How does a small protein hold on to a surface where oily side chains lie right beside charged ones? That was the problem at this mostly helical site on the ribonuclease VapC from Halobacteria. A binder had to cover leucine, isoleucine, methionine and tyrosine without stripping water from neighbouring charges and leaving them unpaired. All structures and binding effects here were model predictions, and experiments might show something different.

The target sequence: MKVFVDTNVFIASITEEPARGEIATELLNENYEFCTSILNLMEIRSVLTKKKRVEQEQVENILTDIYGRVDIYAPEISDQISAYSLQEDTLLYTLDCVLLALAEDVDATMVTFDGELLEHGAIEPAELIE

The starting minibinder, 76 residues long: SEERRRLENMILDIAADLDFDGDEKVILLQAVQENKDVLSEKVLEKIKDAMSKYKKGEISEEELFEEFVKIYEEAQ

A model of the two together, with the target as the first chain:
């Protein structure tokens, strides 16, 4: 099973968020085929450096660990076009629409904590843990 | 490859350093993909400079797109 990991799942694990952090870490230790996108990596770097104020060297180590463990996809133009159609029918941000289109294109199930994405075919991390 | 990983890290740095929102990250990705045949550190610096001017309101979205075309043409 291929699992597309949303930004907030990575952040919850990395920053050890109360309750969500343990669940996210347990999921990421499961034996799934994990993937994400370069857009998610942009978000991770931005959150860690700007909001969490993690040291640059540690941010680079975290990203290196993700690269070593998770397949990284780049959305194609067709995914971005599909995202515009999805955005017309939803309250999702453009970036989230691009991620949903990409996950579908690569036959992955998106995992997230975001309530809006959960209403659009994504699932919670707890659903993938025994 | 090591070179591709280095260029990807530079892309992540651009988005973080300039504090891009979601729309701006998508525009950056589009610029990278339109230039993938000529992608280099020099091309990414030019993309960064154009995006910075756009974010500051110094150029319009139309002028930004025109700059991406010029960047591609000059890099061939």
């Amino acid at each position: 099973m291929k699992v597309f990991v949303d930004t907030n799942v990575f952040i919850a694990s990395i920053t050890e968020e109360p309750a969500r952090g343990e669940i996210a870490t347990e999921l990421l230790n499961e034996n799934y085929e994990f993937c994400t996108s370069i857009l998610n990596l942009m978000e991770i770097r931005s959150v860690l450096t700007k909001k969490k104020r993690v040291e640059q060297e540690q941010v680079e180590n975290i990203l290196t660990d993700i690269y070593g463990r998770v397949d990284i996809y780049a959305p194609e133009i067709s995914d971005q076009i599909s995202a515009y159609s999805l955005q017309e029918d939803t309250l999702l941000y453009t970036l989230d629409c691009v991620l949903l289109a990409l996950a579908e294109d690569v036959d992955a199930t998106m995992v997230t904590f975001d309530g809006e994405l959960l209403e659009h075919g994504a699932i919670e991390p707890a659903e993938l843990i025994e | 490859s090591e070179e591709r990983r280095r260029l990807e890290n530079m892309i992540l740095d651009i988005a973080a350093d300039l504090d891009f929102d979601g729309d701006e990250k998508v525009i950056l990705l589009q610029a990278v993909q339109e230039n993938k045949d000529v992608l280099s550190e020099k091309v990414l610096e030019k993309i960064k400079d154009a995006m910075s001017k756009y974010k500051k309101g110094e150029i319009s979205e139309e002028e930004l797109f025109e700059e991406f075309v010029k960047i591609y043409e000059e890099a061939q």

The binder faced the site with its first two helices. A script chose the changes, always applying them to the best design so far.

## Trial 1: K25M

We began in binder helix 2, where K25 lay against the target's M42, E43 and L95. Computed against the starting design, K25M was positive for binding and was carried forward. Methionine kept the same neighbours, and binder Q30 gained a hydrogen bond to target Q80. An uncharged chain probably suited this largely oily spot better.

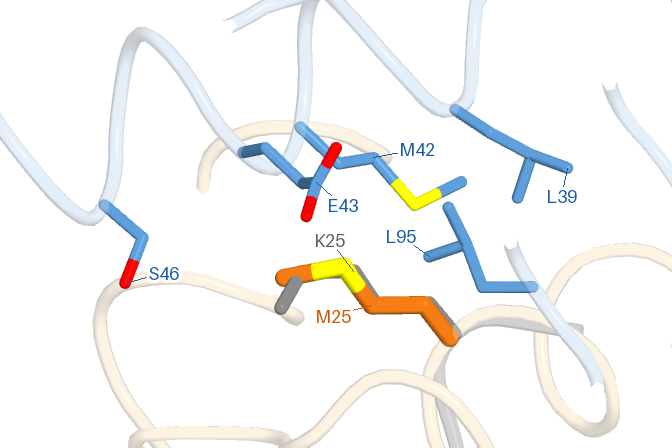
K25M near target M42, E43 and L95, with the old side chain gray, the new one orange and target residues blue. Dashes in these pictures mark polar contacts in a single prediction; a bond that most other predictions lack is treated as absent in the text.

## Trial 2: E8K, D19W, Q33M

Binder E8 had hydrogen-bonded to target Y67, loop residue D19 had grazed target K50, and Q33 had hydrogen-bonded to the target's Q80 and P75 backbone. The predicted consequence of E8K, D19W and Q33M for complex formation was a large loss. The variant could not be placed reliably, so contacts could not separate the effects of reversed charge, added bulk and removed polar groups.

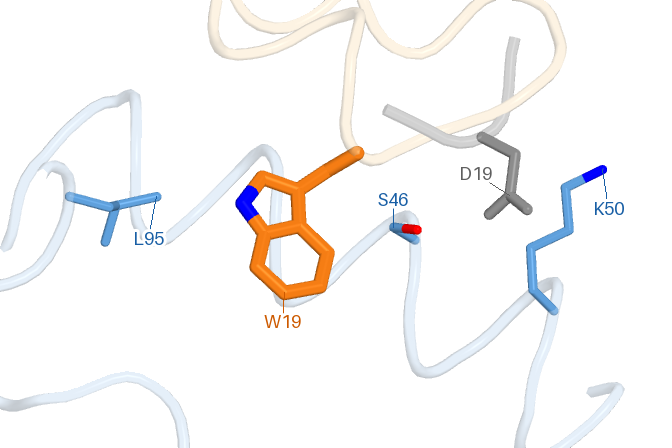
D19W near target S46, K50 and L95, with the variant laid onto the earlier pose.

## Trial 3: R5E

In binder helix 1, R5 rested against target Y67. R5E, compared with the best design so far, produced much looser predicted binding. The glutamate found no lasting partner. Arginine can lie favorably across an aromatic ring, and this version of the binder may have depended on that contact or on the positive charge.

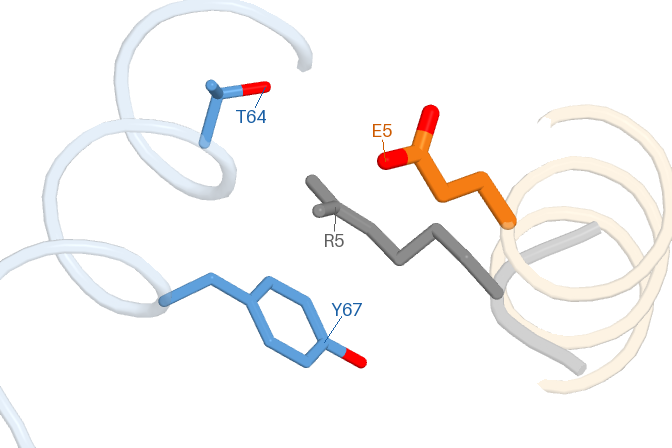
R5E beside target T64 and Y67.

## Trial 4: R5Y, L12F, D23E

Binder R5 had met target Y67, L12 had nestled against target L41, M42 and R45, and D23 had hydrogen-bonded to target T94. Computed against the best design so far, R5Y, L12F and D23E were strongly negative for binding. No trustworthy arrangement emerged. Phenylalanine might have crowded position 12, but that change was not isolated.

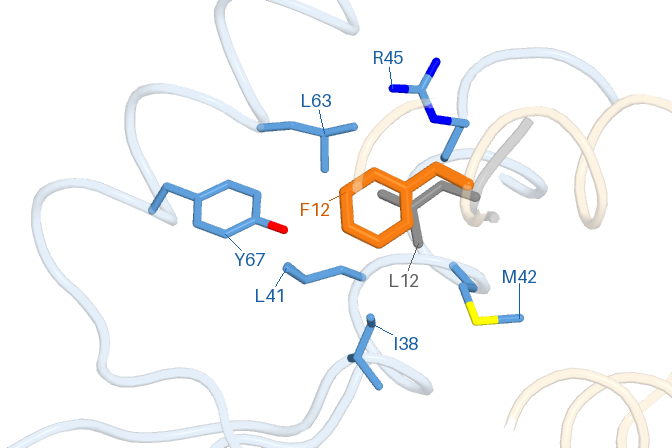
L12F among target L41, M42, R45 and L63.

## Trial 5: E8I, L12V

E8I replaced the binder's hydrogen-bond partner for target Y67, while L12V shortened the side chain facing target L41, M42 and R45. For complex formation, the prediction was a loss. Isoleucine leaned on target I38 and Y67, valine kept leucine's neighbours, and binder R4 hydrogen-bonded to the target's I72 backbone. These contacts apparently did not repay what the pair had removed.

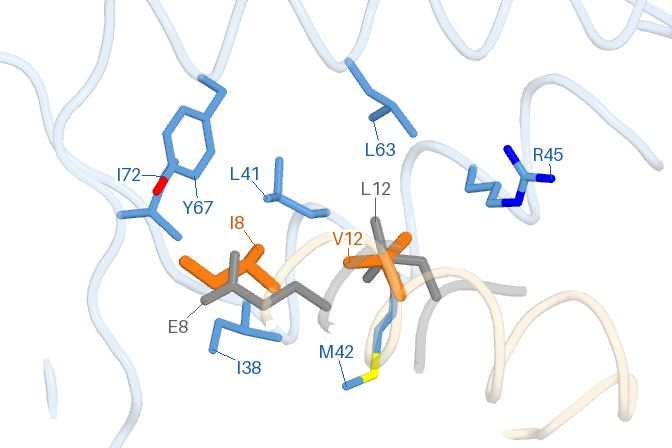
L12V and E8I near target I38, L41, M42 and Y67.

## Trial 6: E8I, N9F

Both positions faced target Y67, binder E8 through its hydrogen bond and N9 only glancingly. E8I and N9F, compared with the best design so far, produced roughly equivalent predicted binding. Isoleucine made only light contact, but phenylalanine settled against target L63, T64 and Y67. Gains elsewhere included a salt bridge from binder D19 to target K50, while binder Q33 lost its bond to target Q80. The gains and losses may have cancelled.

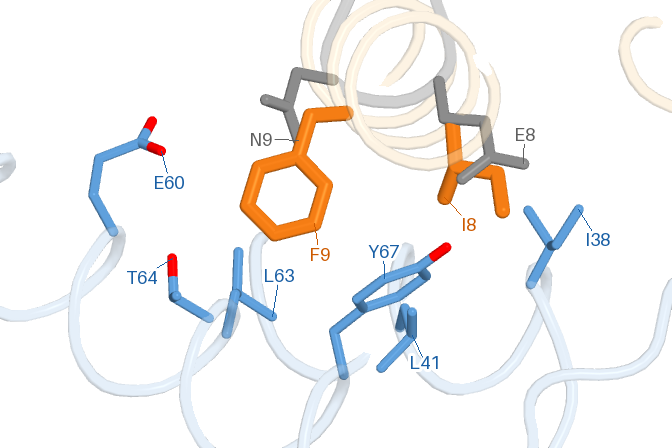
N9F and E8I near target I38, L63, T64 and Y67.

## Trial 7: L12I, Q33A

Binder L12 sat against target L41, M42 and R45, and Q33 hydrogen-bonded to the target's Q80 and P75 backbone. The computed outcome of L12I with Q33A was strongly negative for binding. The complex was too uncertain to read. Alanine could not have made glutamine's side-chain bonds, though isoleucine's different branching may also have mattered.

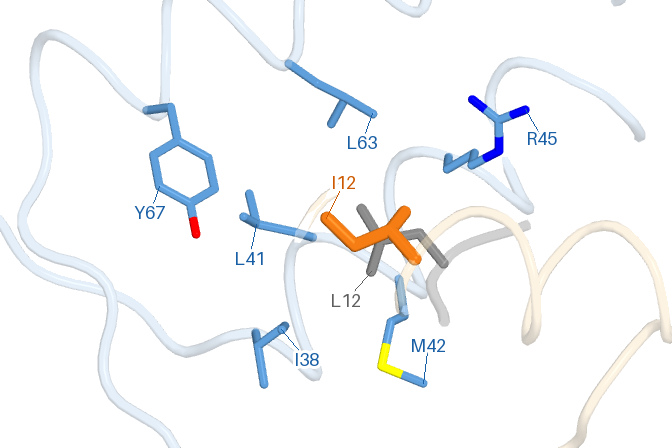
L12I among target L41, M42 and R45.

## Trial 8: V26I, L29A, Q33E

Along binder helix 2, V26 touched target L95, L29 touched target L39 and P75, and Q33 bonded to target P75 and Q80. V26I, L29A and Q33E brought a predicted loss in complex formation. Isoleucine reached further, adding target L39, Q80, T94 and V98, and alanine kept leucine's partners. Glutamate merely brushed target A74, and binder E8 lost its bond to target Y67. The missing hydrogen bonds plausibly outweighed the extra packing.

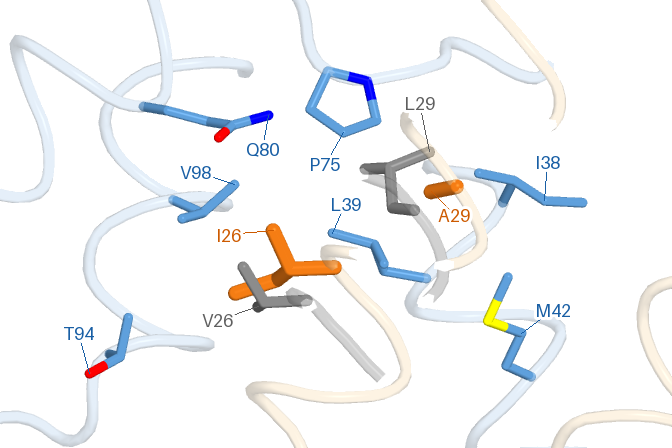
V26I and L29A near target L39, P75, Q80 and V98.

## Trial 9: E8I, N9F, L12V

In binder helix 1, E8 still bonded to target Y67, N9 skimmed that ring, and L12 met target L41, M42 and R45. E8I, N9F and L12V, compared with the best design so far, produced tighter predicted binding, and all three were kept.

Isoleucine lay on target I38, phenylalanine covered target L63, T64 and Y67, and valine retained leucine's partners. Binder R4 bonded to the target's I72 backbone and binder K36 formed a salt bridge with target E76, although binder Q33 released target Q80. Trials 5 and 6 showed that this combination needed both N9F and L12V. Perhaps the smaller valine let the helix settle around the new ring.

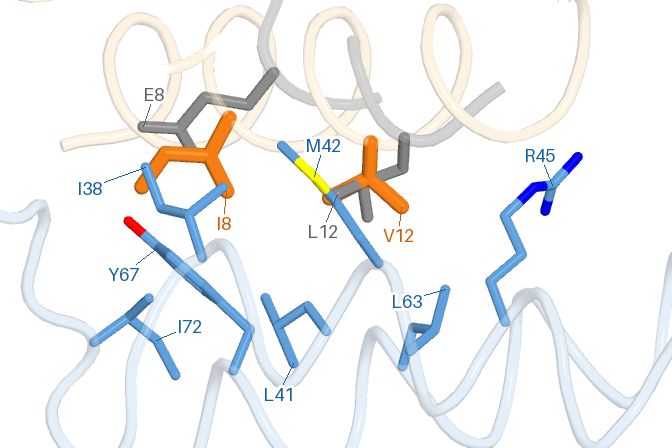
L12V and E8I near target I38, M42, Y67 and I72.

## Trial 10: F9Y, I11F

Binder F9 now covered target L63, T64 and Y67, while I11 just reached target I38 and M42. Computed against the best design so far, F9Y with I11F was strongly negative for binding. There was no dependable pose to inspect. Either a buried hydroxyl or an oversized ring could have been responsible.

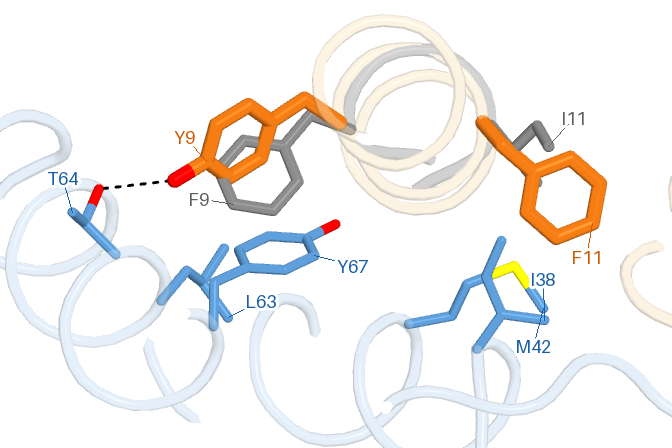
F9Y and I11F near target I38, M42, L63 and Y67.

## Trial 11: I11Q, F20L

Binder I11 lay at the fringe of target I38 and M42, and loop residue F20 had no persistent contact with the target. The modelled consequence of I11Q and F20L for complex formation was a gain, and both were carried forward. Glutamine rested on target I38, while leucine stayed off the interface. Binder R5 gained a hydrogen bond to target T64, which binder F9 left, and binder L28 left target M42. A polar residue may have suited this edge, or F20L may have acted through the fold.

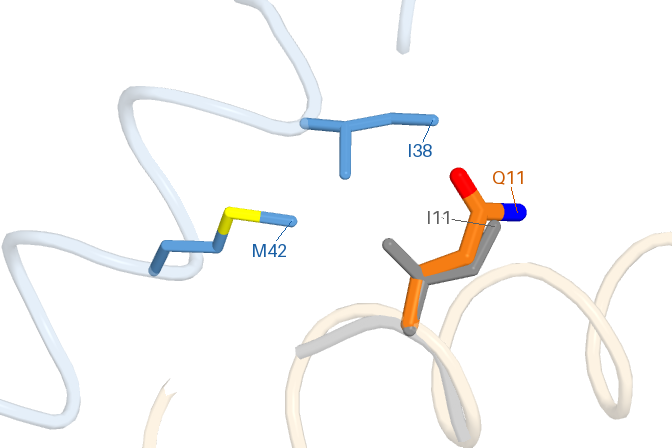
I11Q beside target I38 and M42.

## Trial 12: S1W, R5S

At the binder's tip, S1 grazed target Y67, while R5 lay on that ring and bonded to target T64. S1W and R5S, compared with the best design so far, produced much looser predicted binding. Both new residues touched target Y67, but the bond to target T64 vanished, as did binder R4's bond to target I72. Touching the ring was apparently not enough.

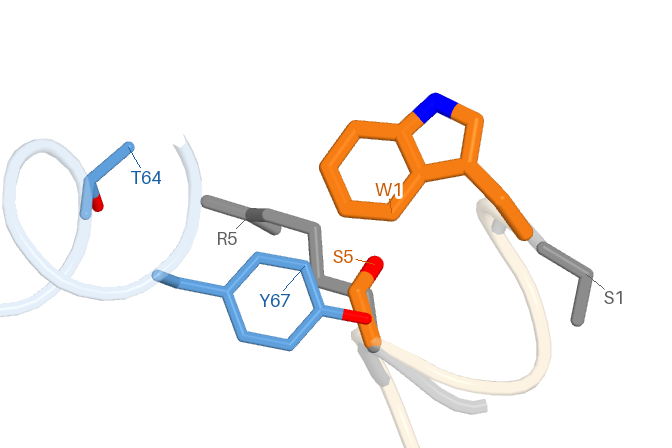
R5S and S1W beside target T64 and Y67.

## Trial 13: R5E, M10R

Binder R5 engaged target T64 and Y67, whereas M10, also in helix 1, had no regular target partner. The computed outcome of R5E with M10R was flat for binding, and neither was kept. Glutamate lost the hydrogen bond but stayed on target Y67, and the new arginine remained off the interface. Why the contrast with trial 3? The remodelled helix may have relied less on R5, or M10R may have partly offset the charge reversal.

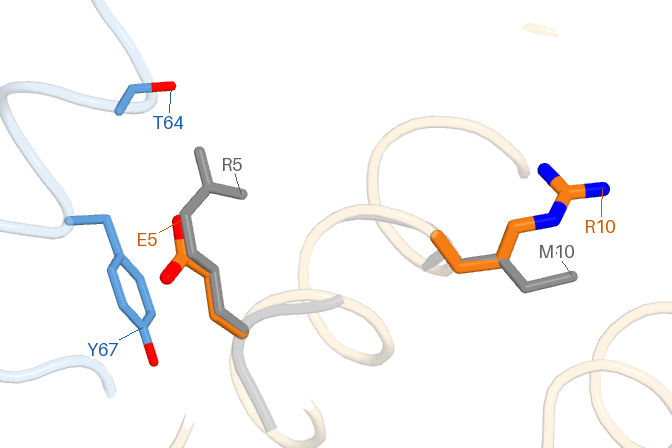
R5E and M10R, shown with target T64 and Y67.

## Trial 14: Q11G, A15S, M25R

Binder Q11 touched target I38, while A15 and M25 both met target M42. For complex formation, Q11G, A15S and M25R meant a large predicted loss. Serine and arginine still met target M42 and glycine skimmed it, but binder V26 came away from target T94, L95 and V98. Polar groups on an oily patch were a plausible cause, as was a helix loosened by glycine.

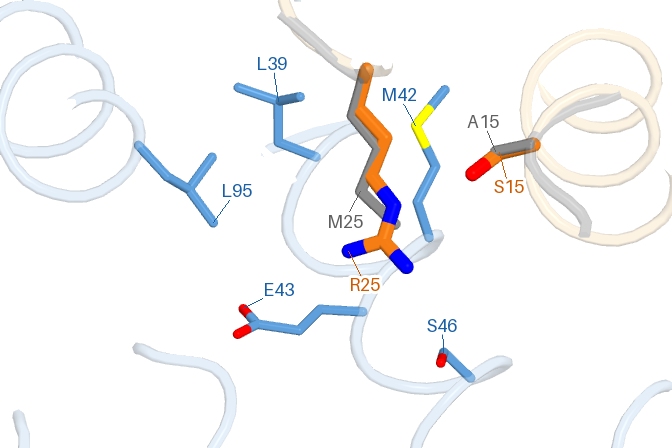
M25R and A15S near target M42, E43 and L95.

## Trial 15: M10R, L29A

Binder M10 stood clear of the interface, whereas L29 contacted target I38, L39, M42 and P75. M10R and L29A produced predicted binding about equivalent to the best design so far, which stayed in place. Alanine made only faint contacts. New ones, from binder F9, D19 and M25 to target T64, K50 and E43 respectively, may have compensated.

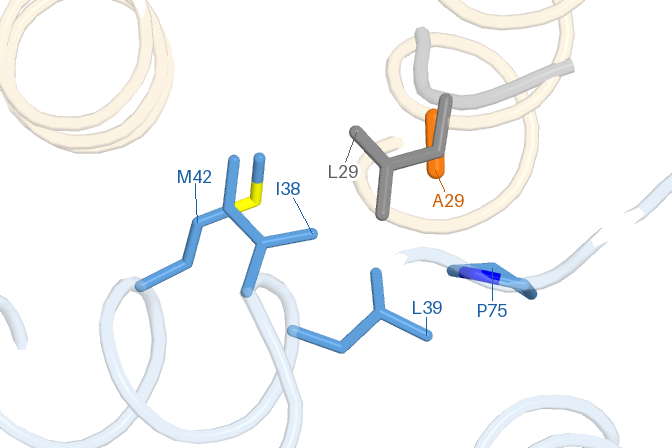
L29A among target I38, L39, M42 and P75.

## Trial 16: A31G, Q33A

In binder helix 2, A31 had no stable target partner, while Q33 lay against target E76 and I77, hydrogen-bonding to the former. Computed against the best design so far, A31G with Q33A was strongly negative for binding. The binder adopted a different pose, with glycine brushing target P75 and alanine disengaged. Losing a polar anchor, making the helix more flexible, or both could have caused the shift.

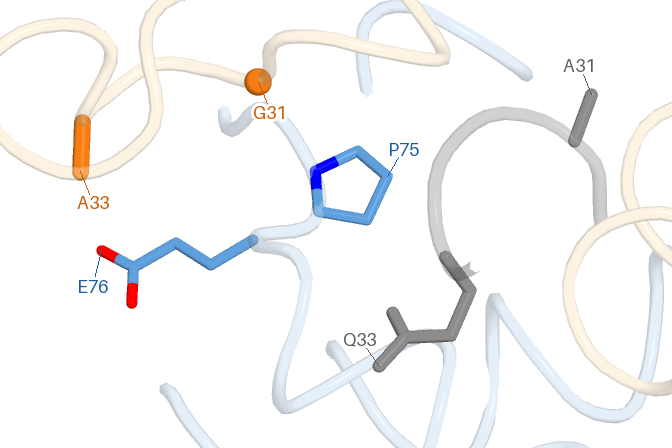
Q33A and A31G near target P75 and E76, with the old binder laid onto the new pose.

## Trial 17: E34I

Late in binder helix 2, E34 made only slight contact with target I77. The predicted consequence of E34I for complex formation was a large loss. Isoleucine grazed target Q80, and binder L28 regained target M42. These contacts did not explain the result, although isoleucine generally suits an exposed helical position less well than glutamate.

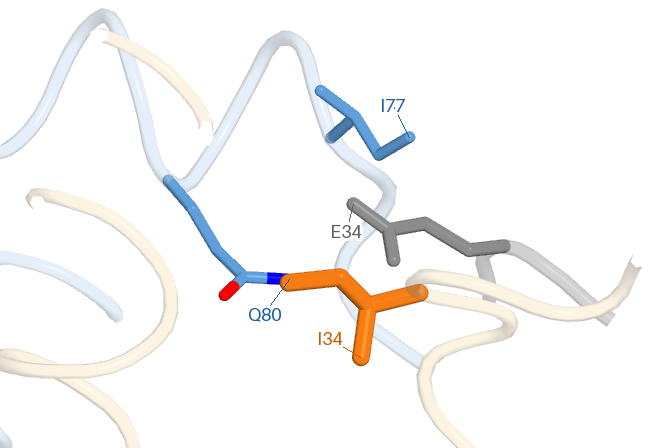
E34I beside target I77 and Q80.

## Trial 18: L29A, Y72K

Binder L29 lay among target I38, L39, M42 and P75, while binder Y72, in helix 4, was outside the interface. L29A and Y72K, compared with the best design so far, produced similar predicted binding and were not kept. Alanine's contacts were again faint, while binder F9, M25 and L28 picked up target T64, E43 and M42 respectively. Other side chains seemed able to make up for the missing leucine.

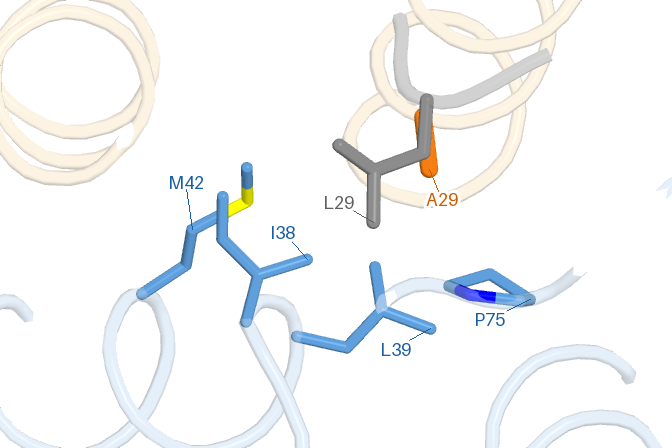
L29A near target I38, L39, M42 and P75.

## The design and the site

The overall best came from trial 11. It carried E8I, N9F, I11Q, L12V, F20L and K25M, and its predicted binding was far better than the start's, with a confidently modelled interface.

Its sequence: SEERRRLIFMQVDIAADLDLDGDEMVILLQAVQENKDVLSEKVLEKIKDAMSKYKKGEISEEELFEEFVKIYEEAQ

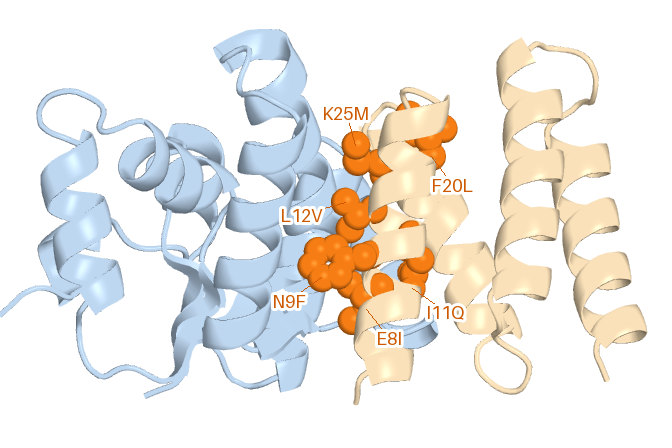
The whole final complex, with the target pale blue, the binder pale orange and side chains that differ from the start as orange spheres.

So what did this target want? In binder helix 1, the predictions favored a fitted hydrophobic face: I8 on target I38, F9 on target L63 and Y67, and a compact V12 against target L41, M42 and R45. These paid off as a set. In helix 2, they favored uncharged M25 on target M42, with binder V26 covering target L95 and V98, while a large side chain at 29 appeared dispensable.

Polar contacts framed that core in the favored model. Binder R4 and R5 hydrogen-bonded to target I72 and T64, binder D13 and D19 paired with target R45 and K50, and binder Q33 and K36 engaged target E76, though none of these bonds was tested alone.

The predictions argued against isoleucine in place of binder E34, and for caution in replacing R5. They also disfavored every variant that replaced Q33, put an aromatic ring at binder position 11 or 12, or introduced glycine into a helix, although those changes always came with others.